Scientist: The target is a periplasmic membrane protein from Bacteroidota: METEKDGVPAFYARDRQAWRQWLETHHDSAQSVWLIIYRKESGTPSVYYPEAVDEALCFGWIDSKGNKRDGESFYQFFTRRNPRSNWSRVNKQKVEVLLAAGRIAPAGLAAIEAARQRGTWTALDDVENLTLPPDLEAALRANPPALQCFEAFPRSAKRGILEWILNAKKPETRRKRIEETATLAAQNIRANQYRP

The starting design is an 88-residue minibinder: MEFDFEKFLLENPDKFDKLLEIIYQNYNVVEIIDDDGATYRLYDKKGKILASQYGGDNYYFVEAVYEAALYGKLDKEIAEKLIKVVKG

Co-folded model of the target and the binder:
Amino acid sequence: METEKDGVPAFYARDRQAWRQWLETHHDSAQSVWLIIYRKESGTPSVYYPEAVDEALCFGWIDSKGNKRDGESFYQFFTRRNPRSNWSRVNKQKVEVLLAAGRIAPAGLAAIEAARQRGTWTALDDVENLTLPPDLEAALRANPPALQCFEAFPRSAKRGILEWILNAKKPETRRKRIEETATLAAQNIRANQYRP
Amino acid sequence: MEFDFEKFLLENPDKFDKLLEIIYQNYNVVEIIDDDGATYRLYDKKGKILASQYGGDNYYFVEAVYEAALYGKLDKEIAEKLIKVVKG
């Protein structure tokens, strides 16, 4: 079984506990890992994605991308959470359950506390509620039928556009993203779906 | 009218696992990181964007891929498998 993928360690965990033991041992010395996950129909014992995310959260780690490995398995990337990253609603809900179960390690507790102090714990609340900031709403209304079209976009598209606007670091970048969103929505086109 | 796909996947972890399995067996996810965020995309063999999600978690990405299946952007057989998992 391979030990690396693209210069990053690869690890196979036969169950949830094997993955947790890897995290206990390596969470503060490794930066990232490709977790090998087998299909349930493969017959190979495996940790599965929802459990793997739960254990990562216990140690201040987070998932991101997945890649094809072979016909029975895939790679799931896990990495130390960047302290500046915003917390999703799903991960906050998972953490509340894990906290109540007494499963969160000191590194996970520290990540949560850092997020509360930095403000990244609540930064996505409005985005995930699909709340339109006043400047975006005004731009959509000024470009009919942009508001109607934007509201009809799928939740994932609206959520992604709102986060994209939130994350603009400069006021002129924010204004450009808002203008693009409204102009394209008037044509029933979703912003930030294409980057040439 | 608004379907909360993220809540659906949370309440149905076996279906979420199956959706990820289908996606990752057939596609590589491309991660594009810039100075203020990450975008997750699937491309076809010709480089056309099949699905794209800025930020969020894997739940929102899976929703974007499922939408691509519904709109006929994925291979028909793969799309049918994804739809079957969600709709039964």
């Amino acid at each position: 079984m391979e030990t690396e993928k693209d210069g990053v360690p690869a690890f196979y965990a036969r169950d949830r506990q094997a993955w947790r033991q890897w995290l206990e041992t390596h969470h503060d010395s490794a930066q990232s890992v490709w977790l090998i996950i087998y299909r349930k129909e493969s017959g190979t014992p495996s940790v599965y994605y929802p459990e793997a995310v739960d254990e990562a959260l216990c140690f201040g780690w987070i998932d991101s991308k997945g890649n094809k490995r072979d016909g029975e398995s895939f790679y799931q990337f896990f990495t130390r959470r960047n302290p500046r990253s915003n917390w999703s609603r799903v991960n906050k809900q998972k953490v509340e359950v894990l906290l109540a179960a007494g499963r969160i390690a000191p590194a996970g507790l520290a990540a949560i506390e850092a997020a509360r102090q930095r403000g990244t714990w609540t930064a996505l609340d409005d985005v995930e509620n699909l709340t339109l900031p006043p400047d975006l709403e005004a731009a959509l209304r000024a470009n009919p039928p942009a508001l109607q079209c934007f509201e009809a976009f799928p939740r994932s598209a609206k959520r992604g556009i709102l986060e994209w606007i939130l994350n603009a670091k400069k006021p002129e970048t924010r204004r450009k993203r808002i203008e693009e969103t409204a102009t394209l929505a008037a044509q029933n086109i979703r912003a930030n779906q294409y980057r040439p | 009218m608004e379907f909360d796909f993220e809540k659906f996947l949370l309440e149905n972890p076996d279906k979420f696992d199956k959706l990820l399995e289908i996606i990752y067996q057939n596609y590589n996810v491309v991660e594009i990181i810039d100075d203020d965020g990450a975008t997750y995309r699937l491309y076809d063999k010709k480089g056309k964007i099949l699905a794209s999600q800025y930020g969020g978690d894997n739940y929102y990405f899976v929703e974007a891929v499922y939408e691509a299946a519904l709109y006929g952007k994925l291979d028909k057989e793969i799309a049918e498998k994804l739809i079957k998992v969600v709709k039964g």

Where do they meet?

Colleague: Binder helix 2 lies against target Tyr49 and Phe74, beside the basic Arg39 and Lys40, while binder strand 1 runs along target Lys65 and Gly66. Binder helix 1 meets target Arg89 and Val90, and strand 3 and helix 3 face the target's stretch from Pro154 to Asn167. All structures and outcomes here are computed, not measured in an assay.

Scientist: What does changing binder glutamate 6 to arginine do, in helix 1?

Colleague: It is predicted to be tolerated. A salt bridge with target Arg89 gives way to one with Glu128, so either charge seems to find a partner. Only improvements enter the parent sequence, the best design so far, so this change is left out.

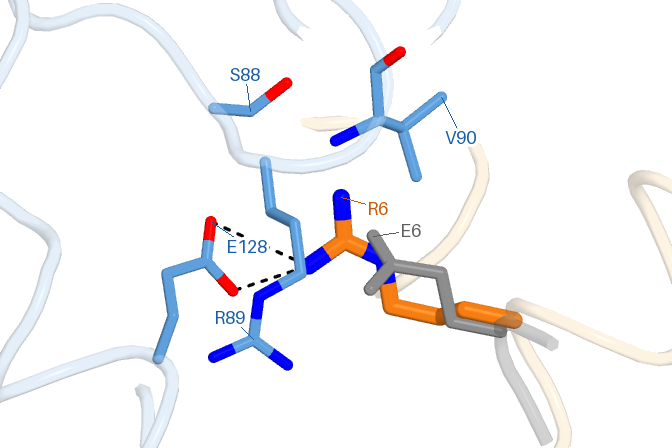
Glutamate 6 to arginine, with the old side chain gray, the new one orange, and target residues including Arg89 and Glu128 blue. The close-ups each come from a single predicted structure, whose polar contacts are dashed; the discussion ignores those that don't recur across predictions.

Scientist: And tyrosine 24 to glycine in helix 2, with glutamate 67 to methionine in helix 3?

Colleague: Predicted affinity holds steady. The ring's packing against target Gly66 and Phe74 goes, as does the glutamate's salt bridge with target Arg190. New contacts, including a backbone hydrogen bond from the glycine to target Lys68, may compensate.

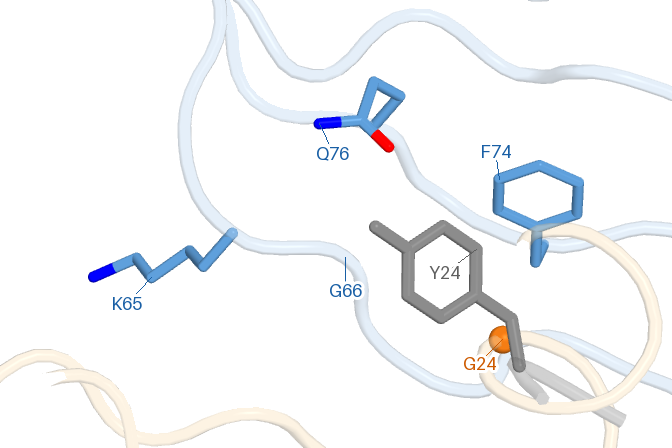
Tyrosine 24 to glycine, near target Gly66 and Phe74.

Scientist: Aspartate 36 to histidine, in a loop?

Colleague: The modelled interaction is about the same. Histidine rests against target Asn167 and Lys169, perhaps offsetting the lost salt bridge with Arg177.

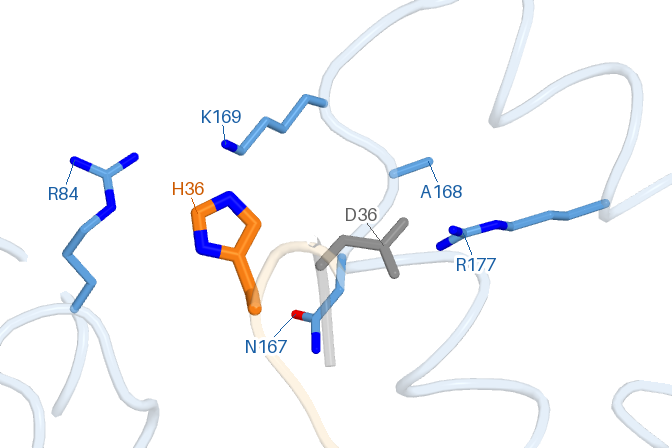
Aspartate 36 to histidine, with target Asn167, Lys169 and Arg177.

Scientist: What about glycine 56 to aspartate, in another loop?

Colleague: It is expected neither to help nor to hurt. A backbone hydrogen bond to target Glu163 disappears and the aspartate finds no lasting partner, suggesting that bond is dispensable.

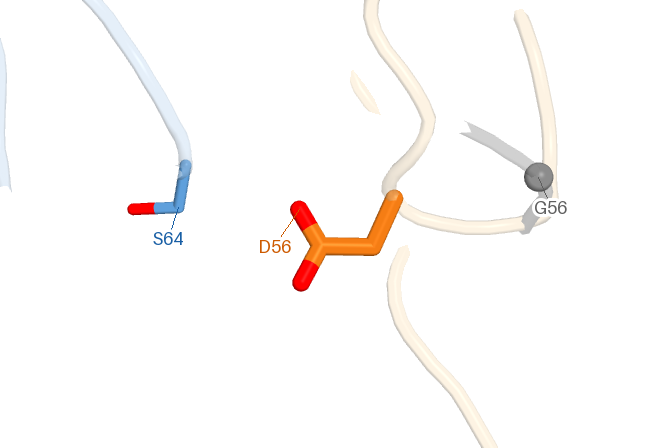
Glycine 56 to aspartate, with target Ser64 and the old binder overlaid on the new pose.

Scientist: Asparagine 28 to glutamine, in strand 1?

Colleague: That is a predicted gain, and it joins the parent sequence. The longer amide loses a hydrogen bond to the backbone of target Lys68 and only grazes Asn67. The benefit may be indirect: binder Tyr24 gains contacts with target Asn67 and Gln76, and binder Gln25 settles against target Lys68.

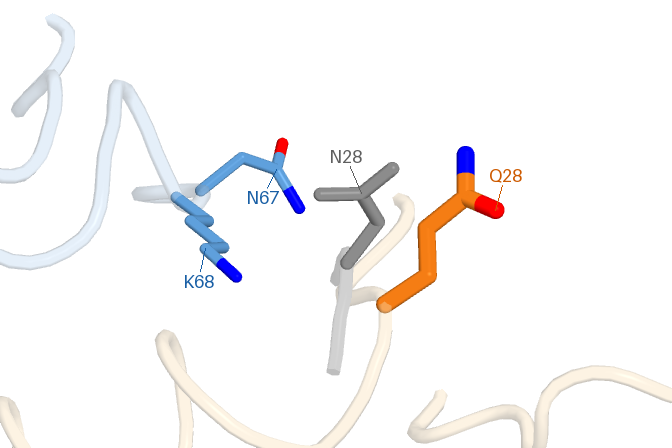
Asparagine 28 to glutamine, beside target Asn67 and Lys68.

Scientist: How about tyrosine 24 to glutamate, with glutamine 53 to leucine in strand 3?

Colleague: Predicted affinity falls sharply, so neither is kept. The tyrosine's packing and its hydrogen bonds to target Gly66 and Gln76 vanish. The glutamate pairs with target Arg39, which loses its salt bridge with binder Glu21. Leucine still touches target Ser156 but no longer hydrogen-bonds to its backbone. This variant alone cannot apportion the loss.

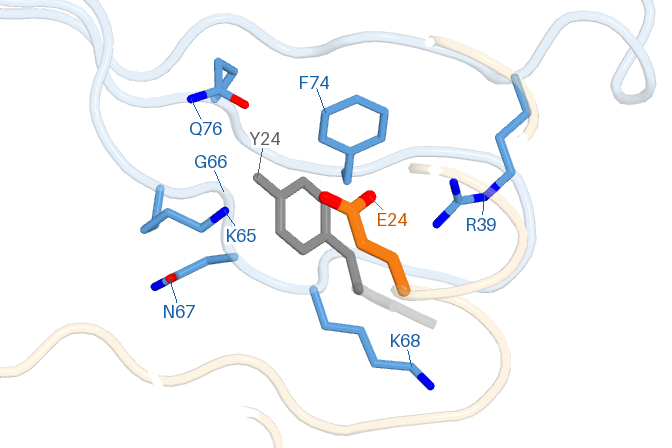
Tyrosine 24 to glutamate, among target Arg39, Gly66, Phe74 and Gln76.

Scientist: Valine 29 to threonine, in strand 1?

Colleague: It is predicted to be tolerated. Both residues hydrogen-bond to target Asn67 through their backbone, so the side chain probably matters little.

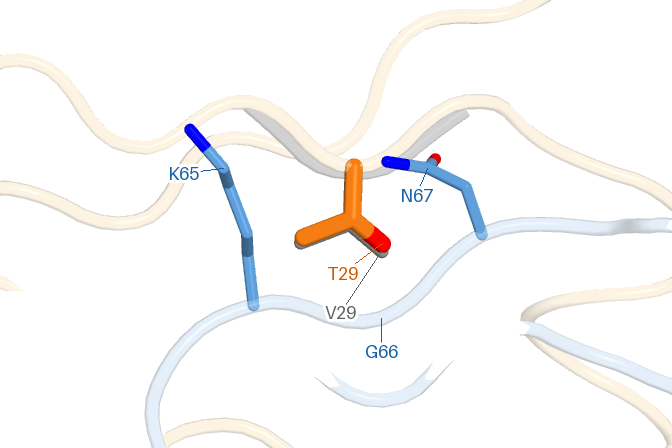
Valine 29 to threonine, alongside target Lys65, Gly66 and Asn67.

Scientist: And glutamine 53 to leucine by itself?

Colleague: Predicted affinity is essentially unchanged. Packing against target Ser156 survives without the hydrogen bond. That points to binder Glu24 as the source of the earlier loss. Since glycine is tolerated there in another pairing, the added charge may matter more than the missing ring.

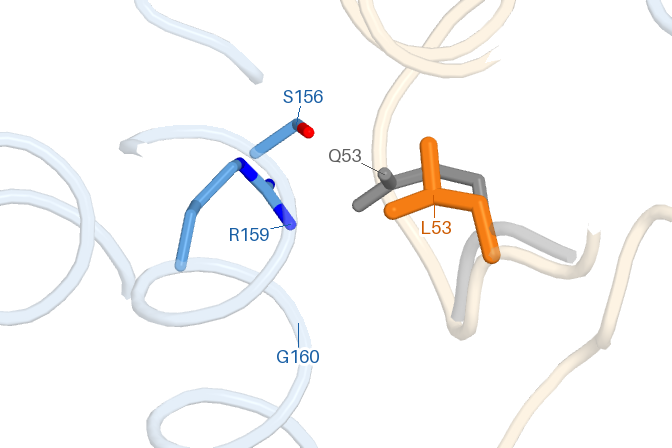
Glutamine 53 to leucine, near target Ser156 and Arg159.

Scientist: Glutamine 25 to methionine in helix 2, plus tyrosine 54 to asparagine in strand 3?

Colleague: There is no predicted gain or loss. Methionine trades hydrogen bonds to the target backbone at Asp70 and Ser73 for packing that reaches Arg39 and Phe74. The smaller asparagine loses target Glu163, Trp164 and Asn167 but hydrogen-bonds to Gly160 and Asn192.

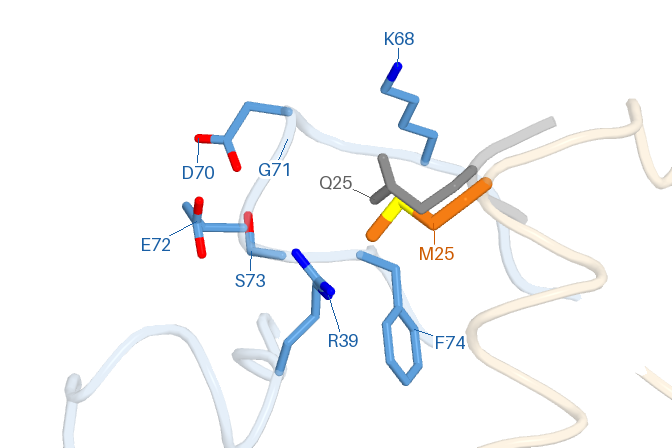
Glutamine 25 to methionine, with target Arg39, Lys68, Ser73 and Phe74.

Scientist: Valine 29 to leucine?

Colleague: The modelled interaction stays level. The backbone bond to target Asn67 remains and the longer side chain reaches target Lys65, while binder Tyr24 loses its hydrogen bond to target Gln76.

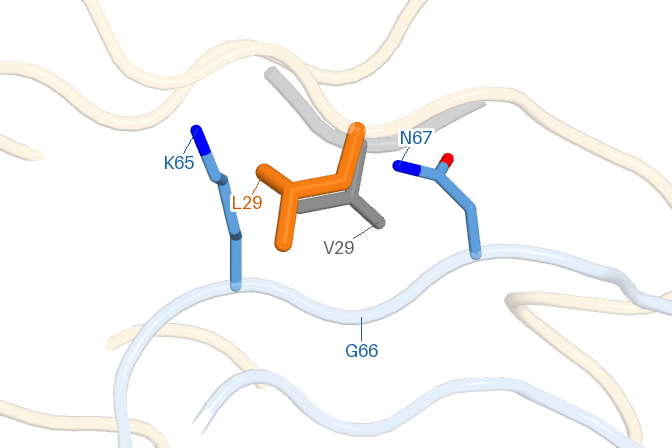
Valine 29 to leucine, beside target Lys65 and Asn67.

Scientist: What of lysine 18 to asparagine and glutamine 25 to tyrosine, both in helix 2?

Colleague: The pair is predicted to be tolerated. The lysine's salt bridge with target Glu41 is lost, while the new ring lies against target Arg39, Lys68, Gly71 and Ser73. Binder Asp17 also pairs with target Lys40, so the effects may cancel.

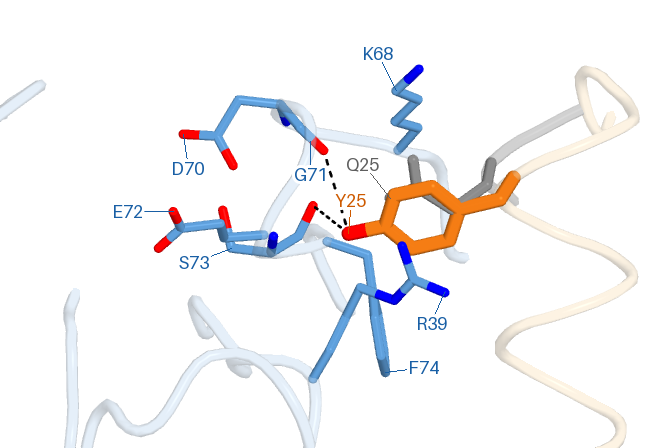
Glutamine 25 to tyrosine, among target Arg39, Lys68, Gly71 and Ser73.

Scientist: Aspartate 17 to glutamine in helix 2, with tyrosine 71 to glutamate in helix 3?

Colleague: The modelled interaction gets stronger, and both enter the parent sequence. Glutamine keeps the hydrogen bond to the backbone of target Tyr49, and its longer, neutral side chain nestles among target Tyr48, Tyr49 and Phe74. Glutamate forms a salt bridge with target Arg190, which the tyrosine only brushes. Either change, or both, could be responsible.

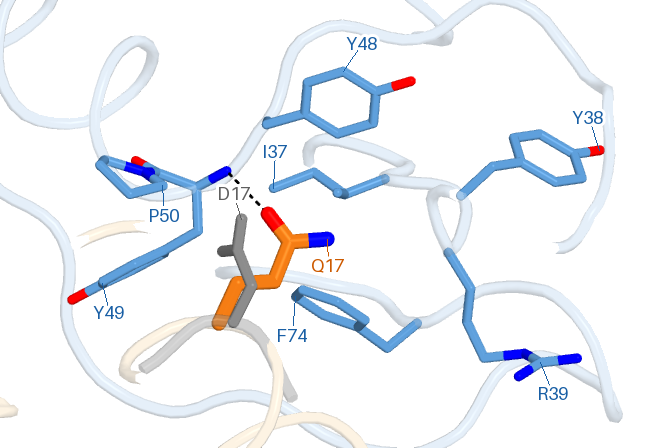
Aspartate 17 to glutamine, with target Tyr48, Tyr49 and Phe74.

Scientist: On that parent sequence, glutamine 25 to methionine with aspartate 57 to histidine, in the loop before helix 3?

Colleague: Predicted affinity stays about where it is. Methionine again swaps hydrogen bonding for packing. Histidine gives up hydrogen bonds to target Ser88 and Asn91 but makes one to Glu163, plausibly an even exchange.

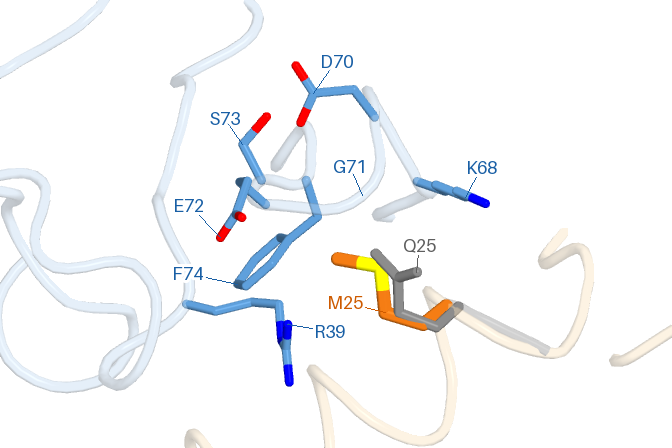
Glutamine 25 to methionine, near target Arg39, Lys68, Asp70 and Phe74.

Scientist: Tyrosine 60 to histidine, in helix 3?

Colleague: It is expected to make little difference. Both polar rings hydrogen-bond to target Glu128 and lean on target Arg159, apparently doing the same job.

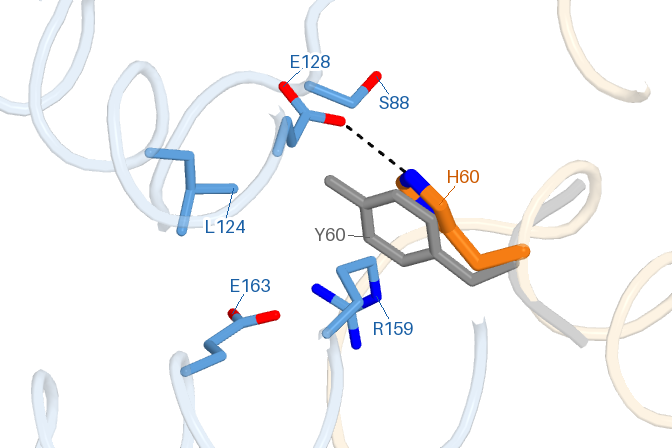
Tyrosine 60 to histidine, with target Glu128 and Arg159.

Scientist: Glutamine 25 to phenylalanine?

Colleague: It is predicted to be tolerated. The hydrogen bond to the backbone of target Asp70 goes, and packing extends to target Arg39, Ser73 and Phe74. Broader contact here brings no evident advantage.

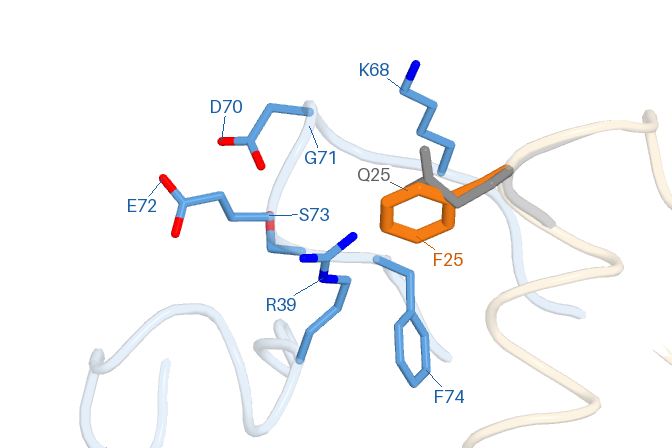
Glutamine 25 to phenylalanine, among target Arg39, Asp70, Ser73 and Phe74.

Scientist: Tyrosine 59 to phenylalanine, in helix 3?

Colleague: The modelled interaction is much the same. Removing the hydroxyl costs a hydrogen bond to target Glu128, and contact with Ser88 goes too. The ring stays on target Val90, which may suffice.

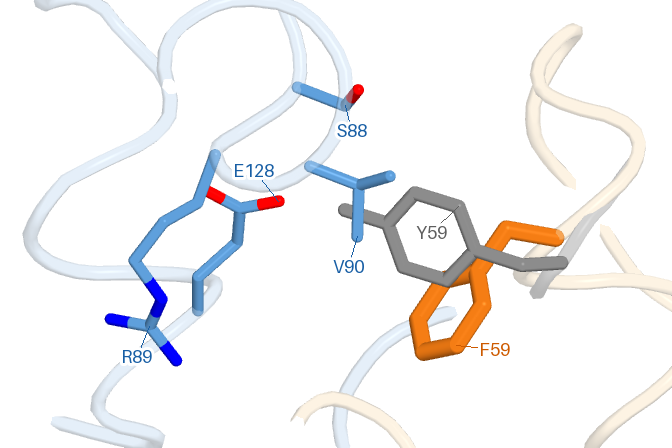
Tyrosine 59 to phenylalanine, near target Ser88, Val90 and Glu128.

Scientist: Tyrosine 54 to leucine, with glycine 55 to aspartate in the adjoining loop?

Colleague: Predicted affinity hardly moves. Leucine loses the ring's contacts around target Trp164, and aspartate puts a negative charge near target Glu163, which glycine only skims. Binder Tyr40 gains hydrogen bonds to the backbone of target Ser64 and Lys65, but the contacts do not fully explain the tolerance.

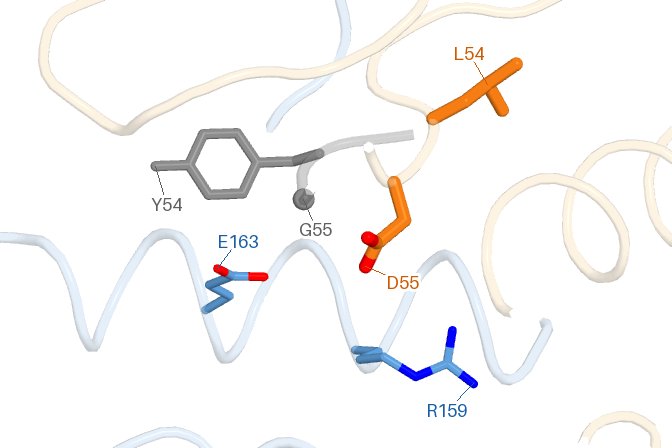
Tyrosine 54 to leucine and glycine 55 to aspartate, with target Arg159 and Glu163 and the old binder overlaid on the new pose.

Scientist: Which design ranks highest overall?

Colleague: The one combining asparagine 28 to glutamine, aspartate 17 to glutamine and tyrosine 71 to glutamate, a large predicted gain over the start: MEFDFEKFLLENPDKFQKLLEIIYQNYQVVEIIDDDGATYRLYDKKGKILASQYGGDNYYFVEAVYEAALEGKLDKEIAEKLIKVVKG

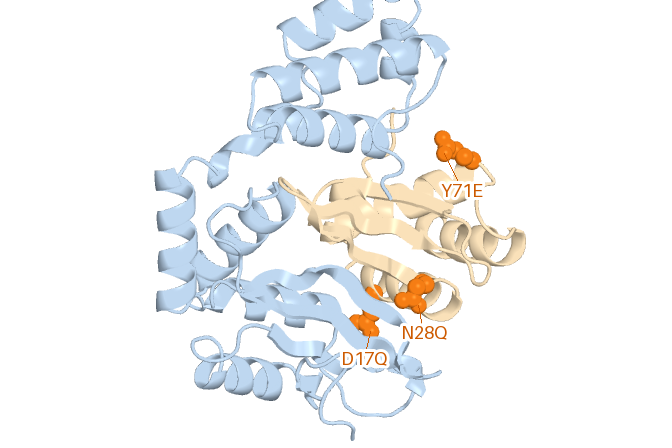
The final complex, with the target pale blue, the binder pale orange and side chains that differ from the start as orange spheres.

Scientist: So what does this target want from a binder?

Colleague: The predictions favor glutamine at binder position 28, along with a pair seen only together: neutral Gln17 against the target's aromatic patch and acidic Glu71 beside target Arg190. Binder Tyr24 supplies packing and hydrogen bonds along the target's strands. Binder Phe16 and Leu20 cover target Tyr49, and binder Glu31 pairs with target Lys65, though no variant probes them.

Elsewhere the binder has latitude. Position 25 accepts glutamine, methionine or an aromatic ring, position 29 valine, threonine or leucine, and position 6 either charge. Tyrosine or phenylalanine serves at 59, and tyrosine or histidine at 60. Extra contacts alone often bring no predicted gain. What the predictions disfavor is glutamate at binder position 24, at least alongside leucine at 53, where it may compete with binder Glu21 for target Arg39.